Side-chain substitutions in a minibinder against altronate oxidoreductase

The chosen site on Klebsiella pneumoniae altronate oxidoreductase posed a problem of mixed chemistry. Hydrophobic side chains lay among acidic and basic ones, so a binder had to cover nonpolar surface without burying charges unpaired.

Target sequence: MPVAFQAGIDTVGEAMNDAEICAFVEKAIYDEIIPVLDLPRDELVSFASAVTGRFRNPYIKHQLLSIALNGMTKYRTRILPQLLAGQKAHGALPPRLTFALAALIAFYRGERDGESYPVQDDADWISRYQTLWARHRDGQMSTRELVTAVLSVADHWQQDLSQIPGLVELVTADLDAILTCGMRDAVKPLC

Starting binder, 94 residues: GVKRLARRLFDAIDDGDFEEADEILDYMLDKLSLRALVGIALSIYDLLDSSSSSSRRRIRRYFRRMRESSGDLMVPAMYNYVEDFMDRRRRRRR

Backbone model:
């Protein structure tokens, strides 16, 4: 969701019909998520194919902003386990799941192309992101410091993610690319 | 765990106990990992295979209705998977 929304896309159907966003999503699913889920691969492929194929339906009008609700918890419960399992299995951070974390952090900035949008999550996360991004905008906090502050919230992540080798560095690089070049250009090497 | 919860959700929908079905769905979406959520989806698919046509229609109707009101993509994903089951059943011999 954050990748597509920050690329200027408003709906799930539009995202799945965008060649670059769809490629990113499918590679994240098939190359990074499915290989580390402890379920039969043939059933996972069948599930993923059925789900993604039907999201291309032009009548699918689900707003990306509406499905962004509680994105911090959803990443922790649904994506983070595969990121950690992938690093353990392969000795390298899964690049698309890691990029998705950078995109999530960018989404909590609450603006796209100069226009504000509402971000809905727990009050603690909303307040924390408002403070961090305000300091970043004012030049009082580097991108690396902002990423570190987010990843070090062990009460949320159930560990200190800033201590995972290379994670702060890669998320920072991805977030800097998003902020400097825009989402489209930043995601392109991963499409 | 996952299979029992999937059975409970299926049975609640099939019995028309939508208050219980909604509570189970809310719990799943709030608390469960992707592995658990997909596991439930796979179990629902298996339950559909051994159920009556009327049960299949009730499950399909429930997820169709919920996809419009949910702020969680897993709900329309579940609906898509149920639709896939229905499409495959119409086209395939057993």

No binding was measured, and all structures and outcomes described here were computational predictions.

In the starting model, the binder's third helix lay against target Leu37, Leu39, Glu43, Phe47 and Arg78. Its fifth helix ran across target Phe47, Ala50, Val51, Arg54 and Phe55, and the stretch preceding that helix reached target His62 and Lys74. Each step made substitutions in the running best, initially this design.

The interface after D72Y and Y81V was predicted to be far less stable. Binder Asp72, in a loop, had formed a salt bridge with target Arg78, and binder Tyr81, in the fifth helix, had rested on target Phe47 and Ala50. The variant could not be placed reliably on the target, so its contacts were unknown. Loss of the charge pair, the aromatic ring or both may have been responsible, and the starting design was retained.

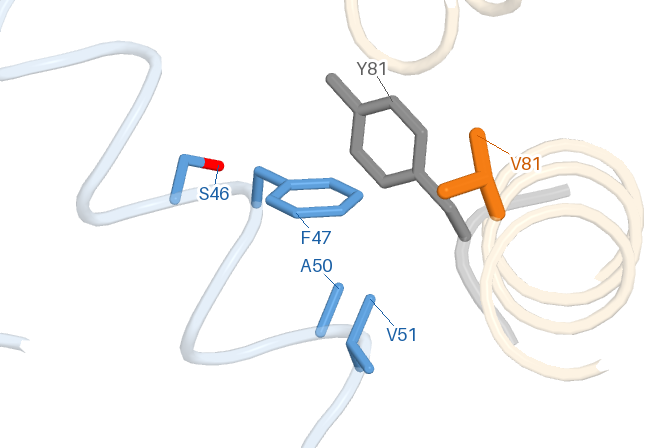
Y81V is shown near target Ser46, Phe47, Ala50 and Val51, with the old side chain gray, the new one orange and target residues blue. Throughout, dashed lines are the polar contacts of just the one model drawn; the discussion ignores those that don't recur across predictions.

The predicted affinity conferred by D46K, A77S and N80A exceeded that of the running best. In the third helix, binder Asp46 had made no persistent contact, whereas lysine formed a salt bridge with target Glu43. In the fifth helix, binder Ser77 kept alanine's contact with target Val51 but not with Phe55. Binder Ala80 still lay against target Arg54, without asparagine's hydrogen bond to the Val51 backbone, and binder Asp84 and Asp87 lost their salt bridges to Arg54. The new charge pair was a plausible source of the gain, although it was not tested alone. All three substitutions were carried forward.

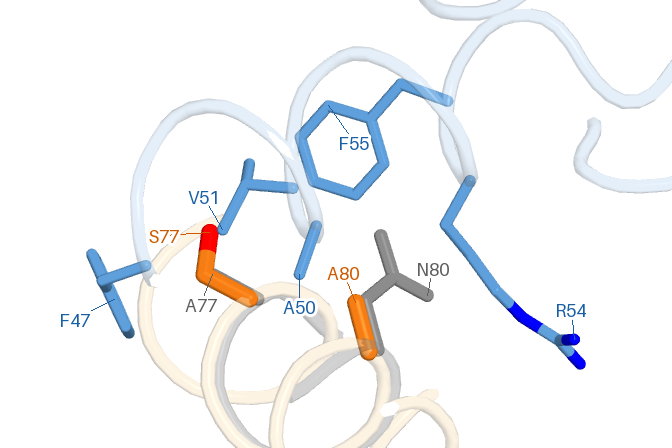
N80A and A77S are shown with target Phe47, Ala50, Val51, Arg54 and Phe55.

The next step combined L29I, Y79F and D84S, which hurt predicted binding. Binder residue 29, in the second helix, kept its backbone hydrogen bond to target Arg78, and residue 79, in the fifth, still only grazed target Arg54. Binder Ser84 largely withdrew from target Ala50, against which aspartate had packed. This thinner packing, or the removal of an acid near Arg54, may have outweighed a new salt bridge between binder Asp72 and target Lys74. The set was discarded.

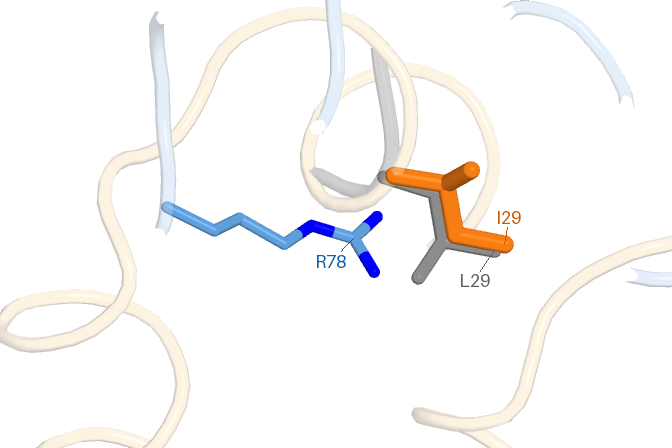
L29I is shown beside target Arg78.

In terms of modelled binding, G71N and P76L made the binder superior to the running best. In the loop before the fifth helix, binder Asn71 packed against target Ser66, replacing glycine's backbone hydrogen bond to target Lys74. Binder Leu76 occupied proline's place against target Phe55 and His62. Elsewhere, binder Leu34 reached target Gln82, while binder Leu73 left target Val12. The larger side chains may have filled the interface more fully, though their contributions could not be separated here. Both were kept.

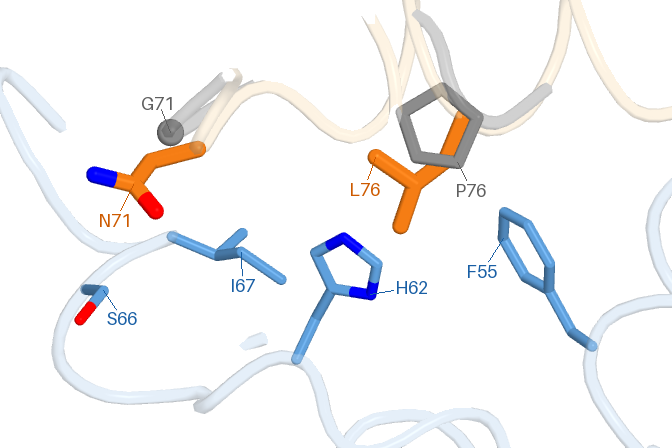
G71N and P76L are shown with target Phe55, His62, Ser66 and Ile67.

Introducing S77Y and E83Y into the fifth helix lowered predicted binding. Binder Tyr77 touched target Phe55 as well as Val51, but binder Leu73 lost its hold on Phe55, suggesting that the ring displaced an existing contact. Binder Tyr83 lay against target Arg54 as glutamate had, without the complementary charge. Added packing by binder Tyr79 on target Arg54 and binder Tyr81 on target Ala50 apparently did not compensate, and neither substitution was kept.

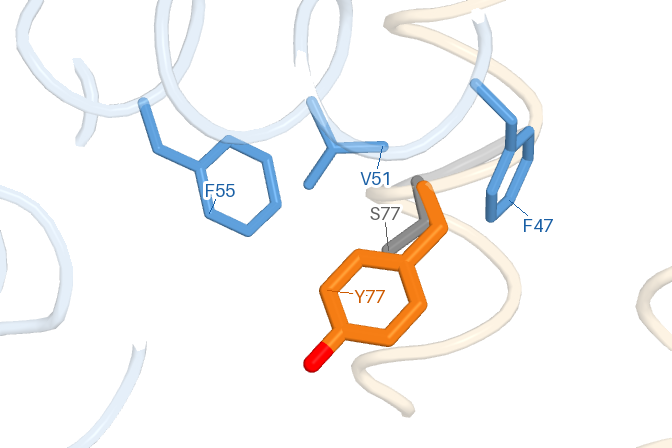
S77Y is shown with target Phe47, Val51 and Phe55.

G39A with S50R, both in the third helix, amounted to a neutral change in the prediction. The methyl group of binder Ala39 met target Leu39, which glycine had scarcely reached, and binder Leu34 and Val38 gained contact with target Leu37. Binder residue 50 engaged the target in neither form. The extra packing brought no evident benefit, and the running best stood.

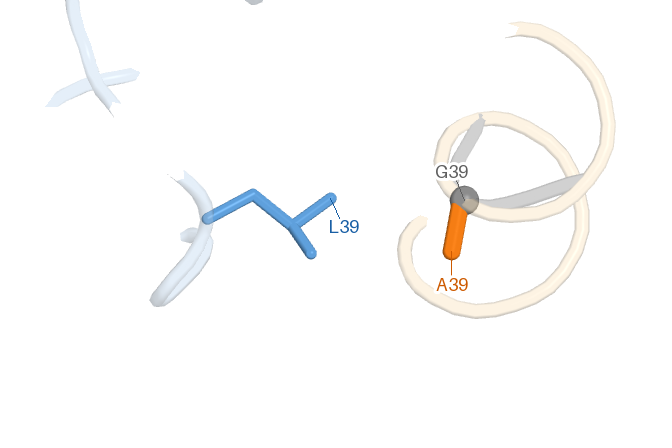
G39A is shown beside target Leu39.

The modelled interface after D49E, R56W and R67A was about as stable as before. Binder residues 49 and 56 remained clear of the target. In the fourth helix, binder Ala67 lost arginine's packing against target His62 but preserved the hydrogen bond to it, which came from the backbone. Binder Arg64 and Glu68 picked up contacts with target Tyr59 and Ile60, respectively, while binder Leu34 left target Gln82. These shifts may have cancelled, and the set was not adopted.

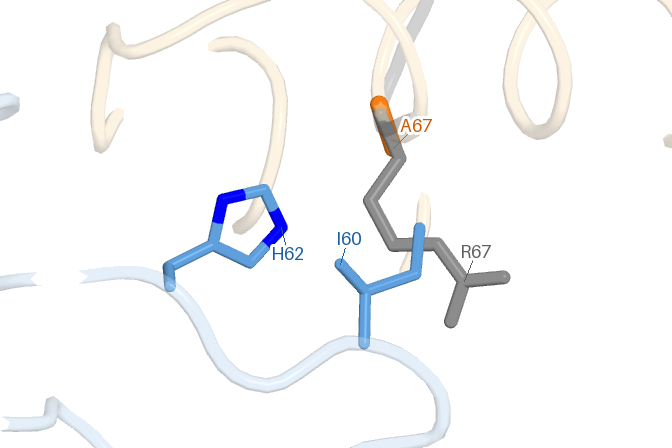
R67A is shown with target Ile60 and His62.

The computed affinity conferred by V38I and S53P roughly equalled that of the running best. Binder Val38, in the third helix, had sat against target Leu39 and Phe47, and the longer isoleucine also reached Leu44. Binder residue 53 stayed off the interface. The hydrophobic patch seemed to accommodate the added carbon without rewarding it, and neither substitution was retained.

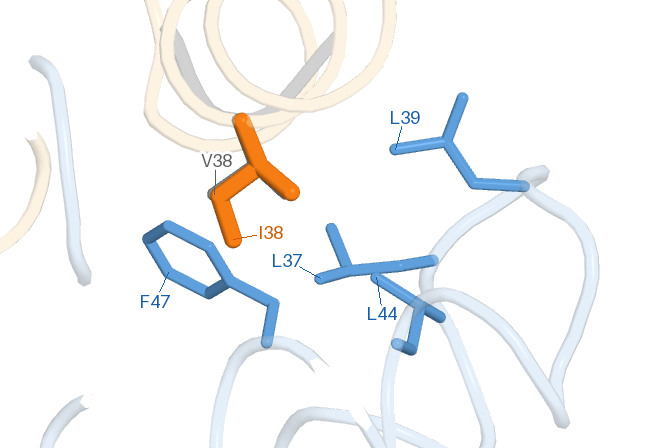
V38I is shown with target Leu37, Leu39, Leu44 and Phe47.

A further step paired V38I with S50R and did not appreciably change predicted binding. Binder Ile38 again extended to target Leu44, and binder Arg50 again found no lasting partner. The repeated result suggested that valine already sufficed, and the running best was unchanged.

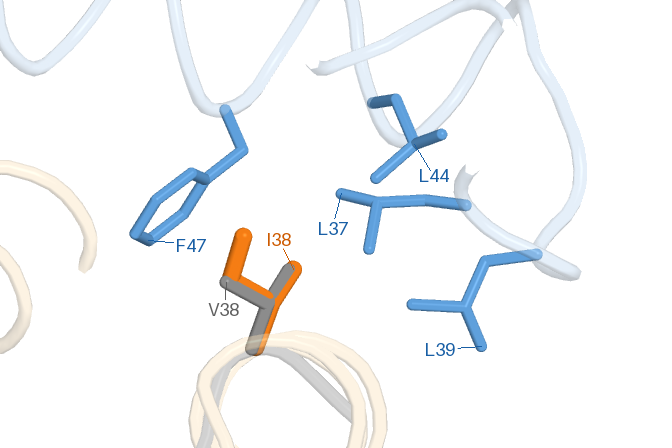
V38I is shown amid target Leu37, Leu39, Leu44 and Phe47.

For modelled binding, G39A and E68R left the binder on par with the running best. Binder Ala39 once more touched target Leu39, while binder Leu34 and Arg35 made new contacts with target Leu37. The charge reversal at binder residue 68, in the fourth helix, probably mattered little because neither side chain steadily met the target. The pair was set aside.

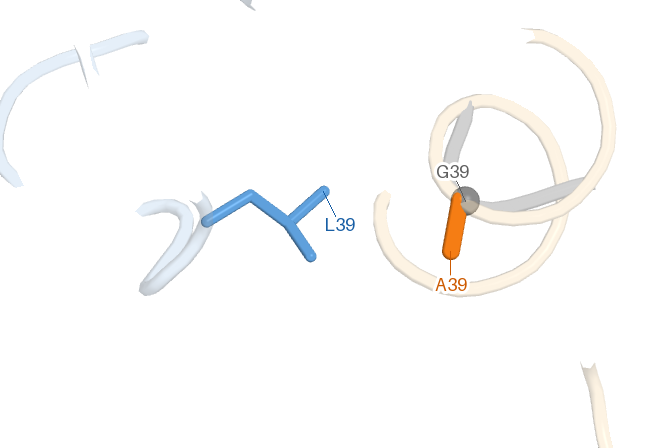
G39A is shown next to target Leu39.

Introducing L29Y and L37K reduced predicted binding. Binder Leu37, in the third helix, had packed against target Arg78, and lysine placed a positive charge close to that arginine. Binder Tyr29 only brushed Arg78, losing leucine's backbone hydrogen bond. Binder Arg67 also stopped packing against target His62, and binder Leu73 left target Met1, although binder Ser70 and Met74 gained contacts with His62 and Arg78, respectively. Repulsion and the lost hydrogen bond were both plausible causes, and the variant was dropped.

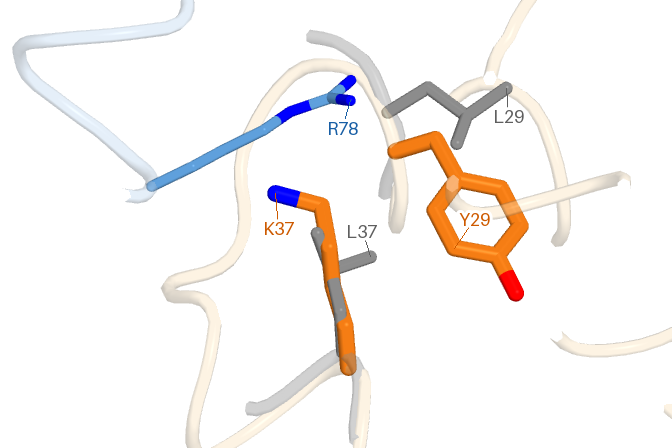
L37K and L29Y are shown beside target Arg78.

The computed effect of S33N and D87E was neutral. Binder residue 33, in a loop, remained at the margin of target Thr77. In the fifth helix, binder Asp87 had regained its salt bridge with target Arg54 in the running best, and glutamate preserved it. Either acid appeared to serve, and the substitutions were not carried forward.

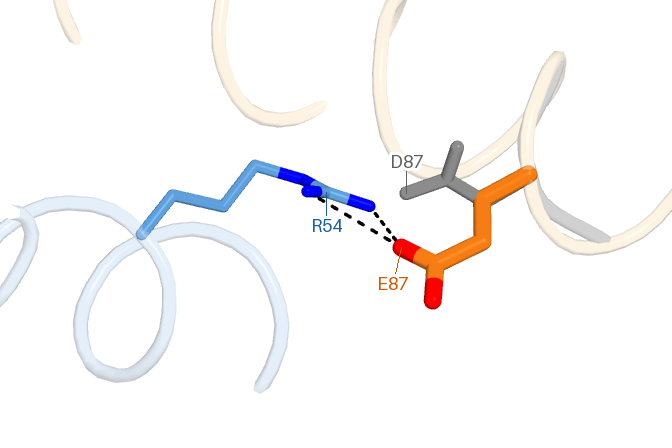
D87E is shown with target Arg54.

The interface after F18Y, S53A and L76P was predicted to be about as stable as before. Binder residues 18 and 53 lay outside the interface. The restored binder Pro76 contacted target Phe55 and His62 as leucine had, and binder Asn71 gained a backbone hydrogen bond to target Lys74. This suggested that the earlier gain had not depended on leucine, although the accompanying substitutions left some doubt. The running best was retained.

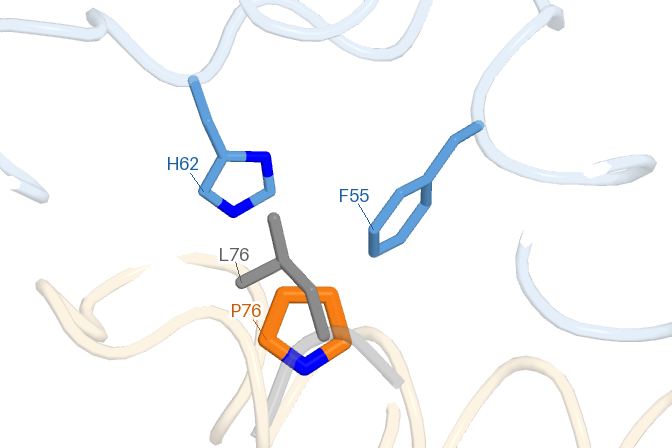
L76P is shown with target Phe55 and His62.

The expected affinity conferred by R35I and M74Y approximately matched that of the running best. In the third helix, binder Ile35 lost arginine's hydrogen bond to the backbone of target Asp38 but packed along target Leu37, Asp38 and Leu39. In the fifth, binder Tyr74 gave up methionine's contact with target Phe47 and only skimmed Arg78. The contacts did not clearly explain why these losses were tolerated, and neither substitution was adopted.

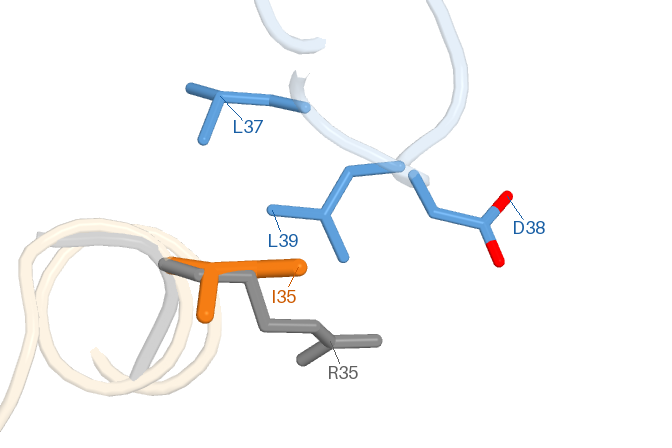
R35I is shown with target Leu37, Asp38 and Leu39.

Together, L29W, S33W and L76Q severely hurt predicted binding. No dependable complex emerged, so new contacts could not be assigned. Binder Leu29 and Ser33 had lain by target Arg78 and Thr77, where tryptophans may have been too bulky, and glutamine put a polar group where binder Leu76 had covered target Phe55 and His62. Any of these could have contributed, and the set was discarded.

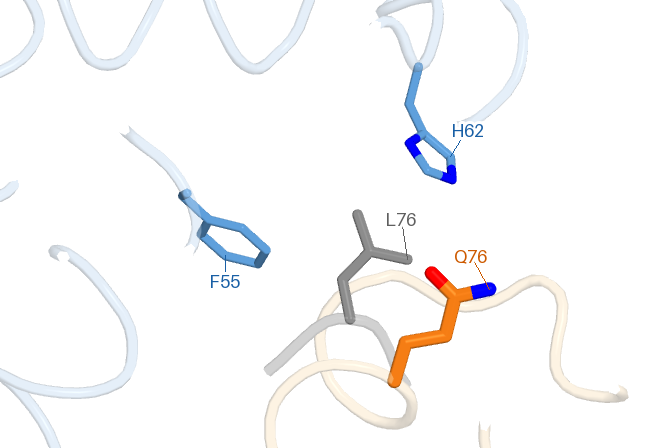
L76Q is shown near target Phe55 and His62.

The best design overall carried D46K, G71N, P76L, A77S and N80A. Its interface was modelled with confidence, and it was predicted to bind better than the starting design.

Final binder: GVKRLARRLFDAIDDGDFEEADEILDYMLDKLSLRALVGIALSIYKLLDSSSSSSRRRIRRYFRRMRESSNDLMVLSMYAYVEDFMDRRRRRRR

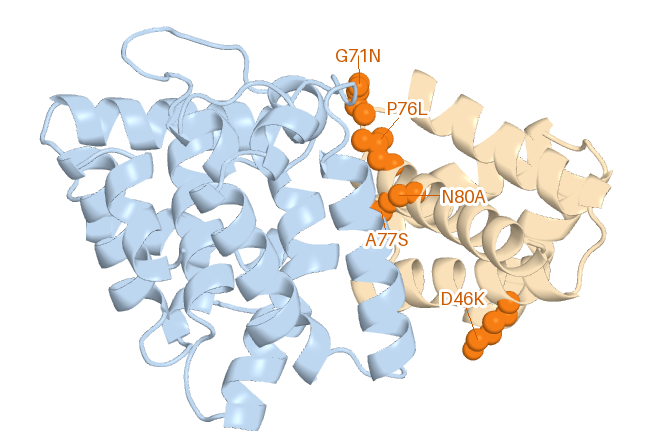
The whole final complex is shown with the target pale blue, the binder pale orange and the side chains that differ from the start as orange spheres.

Overall, the predictions favored nonpolar cover for the target's hydrophobic surface: valine or isoleucine at binder position 38 against target Leu39 and Phe47, leucine at 73 and leucine or proline at 76 against target Phe55, and tyrosine at 81 against Phe47. Small residues at binder positions 77 and 80 over target Val51, and asparagine at 71 beside target Ser66, accompanied the gains. The favored charges were complementary, with binder Lys46 facing target Glu43, binder Asp72 facing target Arg78, and acids at 83, 84 and 87 near target Arg54. Binder Leu29 and Leu37 supplied backbone hydrogen bonding and packing, respectively, at Arg78.

Although the losses all involved combined substitutions, the predictions argued against a positive charge beside target Arg78, removal of the acids near either target arginine, large rings at binder positions 29, 33 and 77, a polar residue at 76 and a smaller one at 81. Extra bulk around target Leu39 and substitutions away from the interface offered no predicted advantage.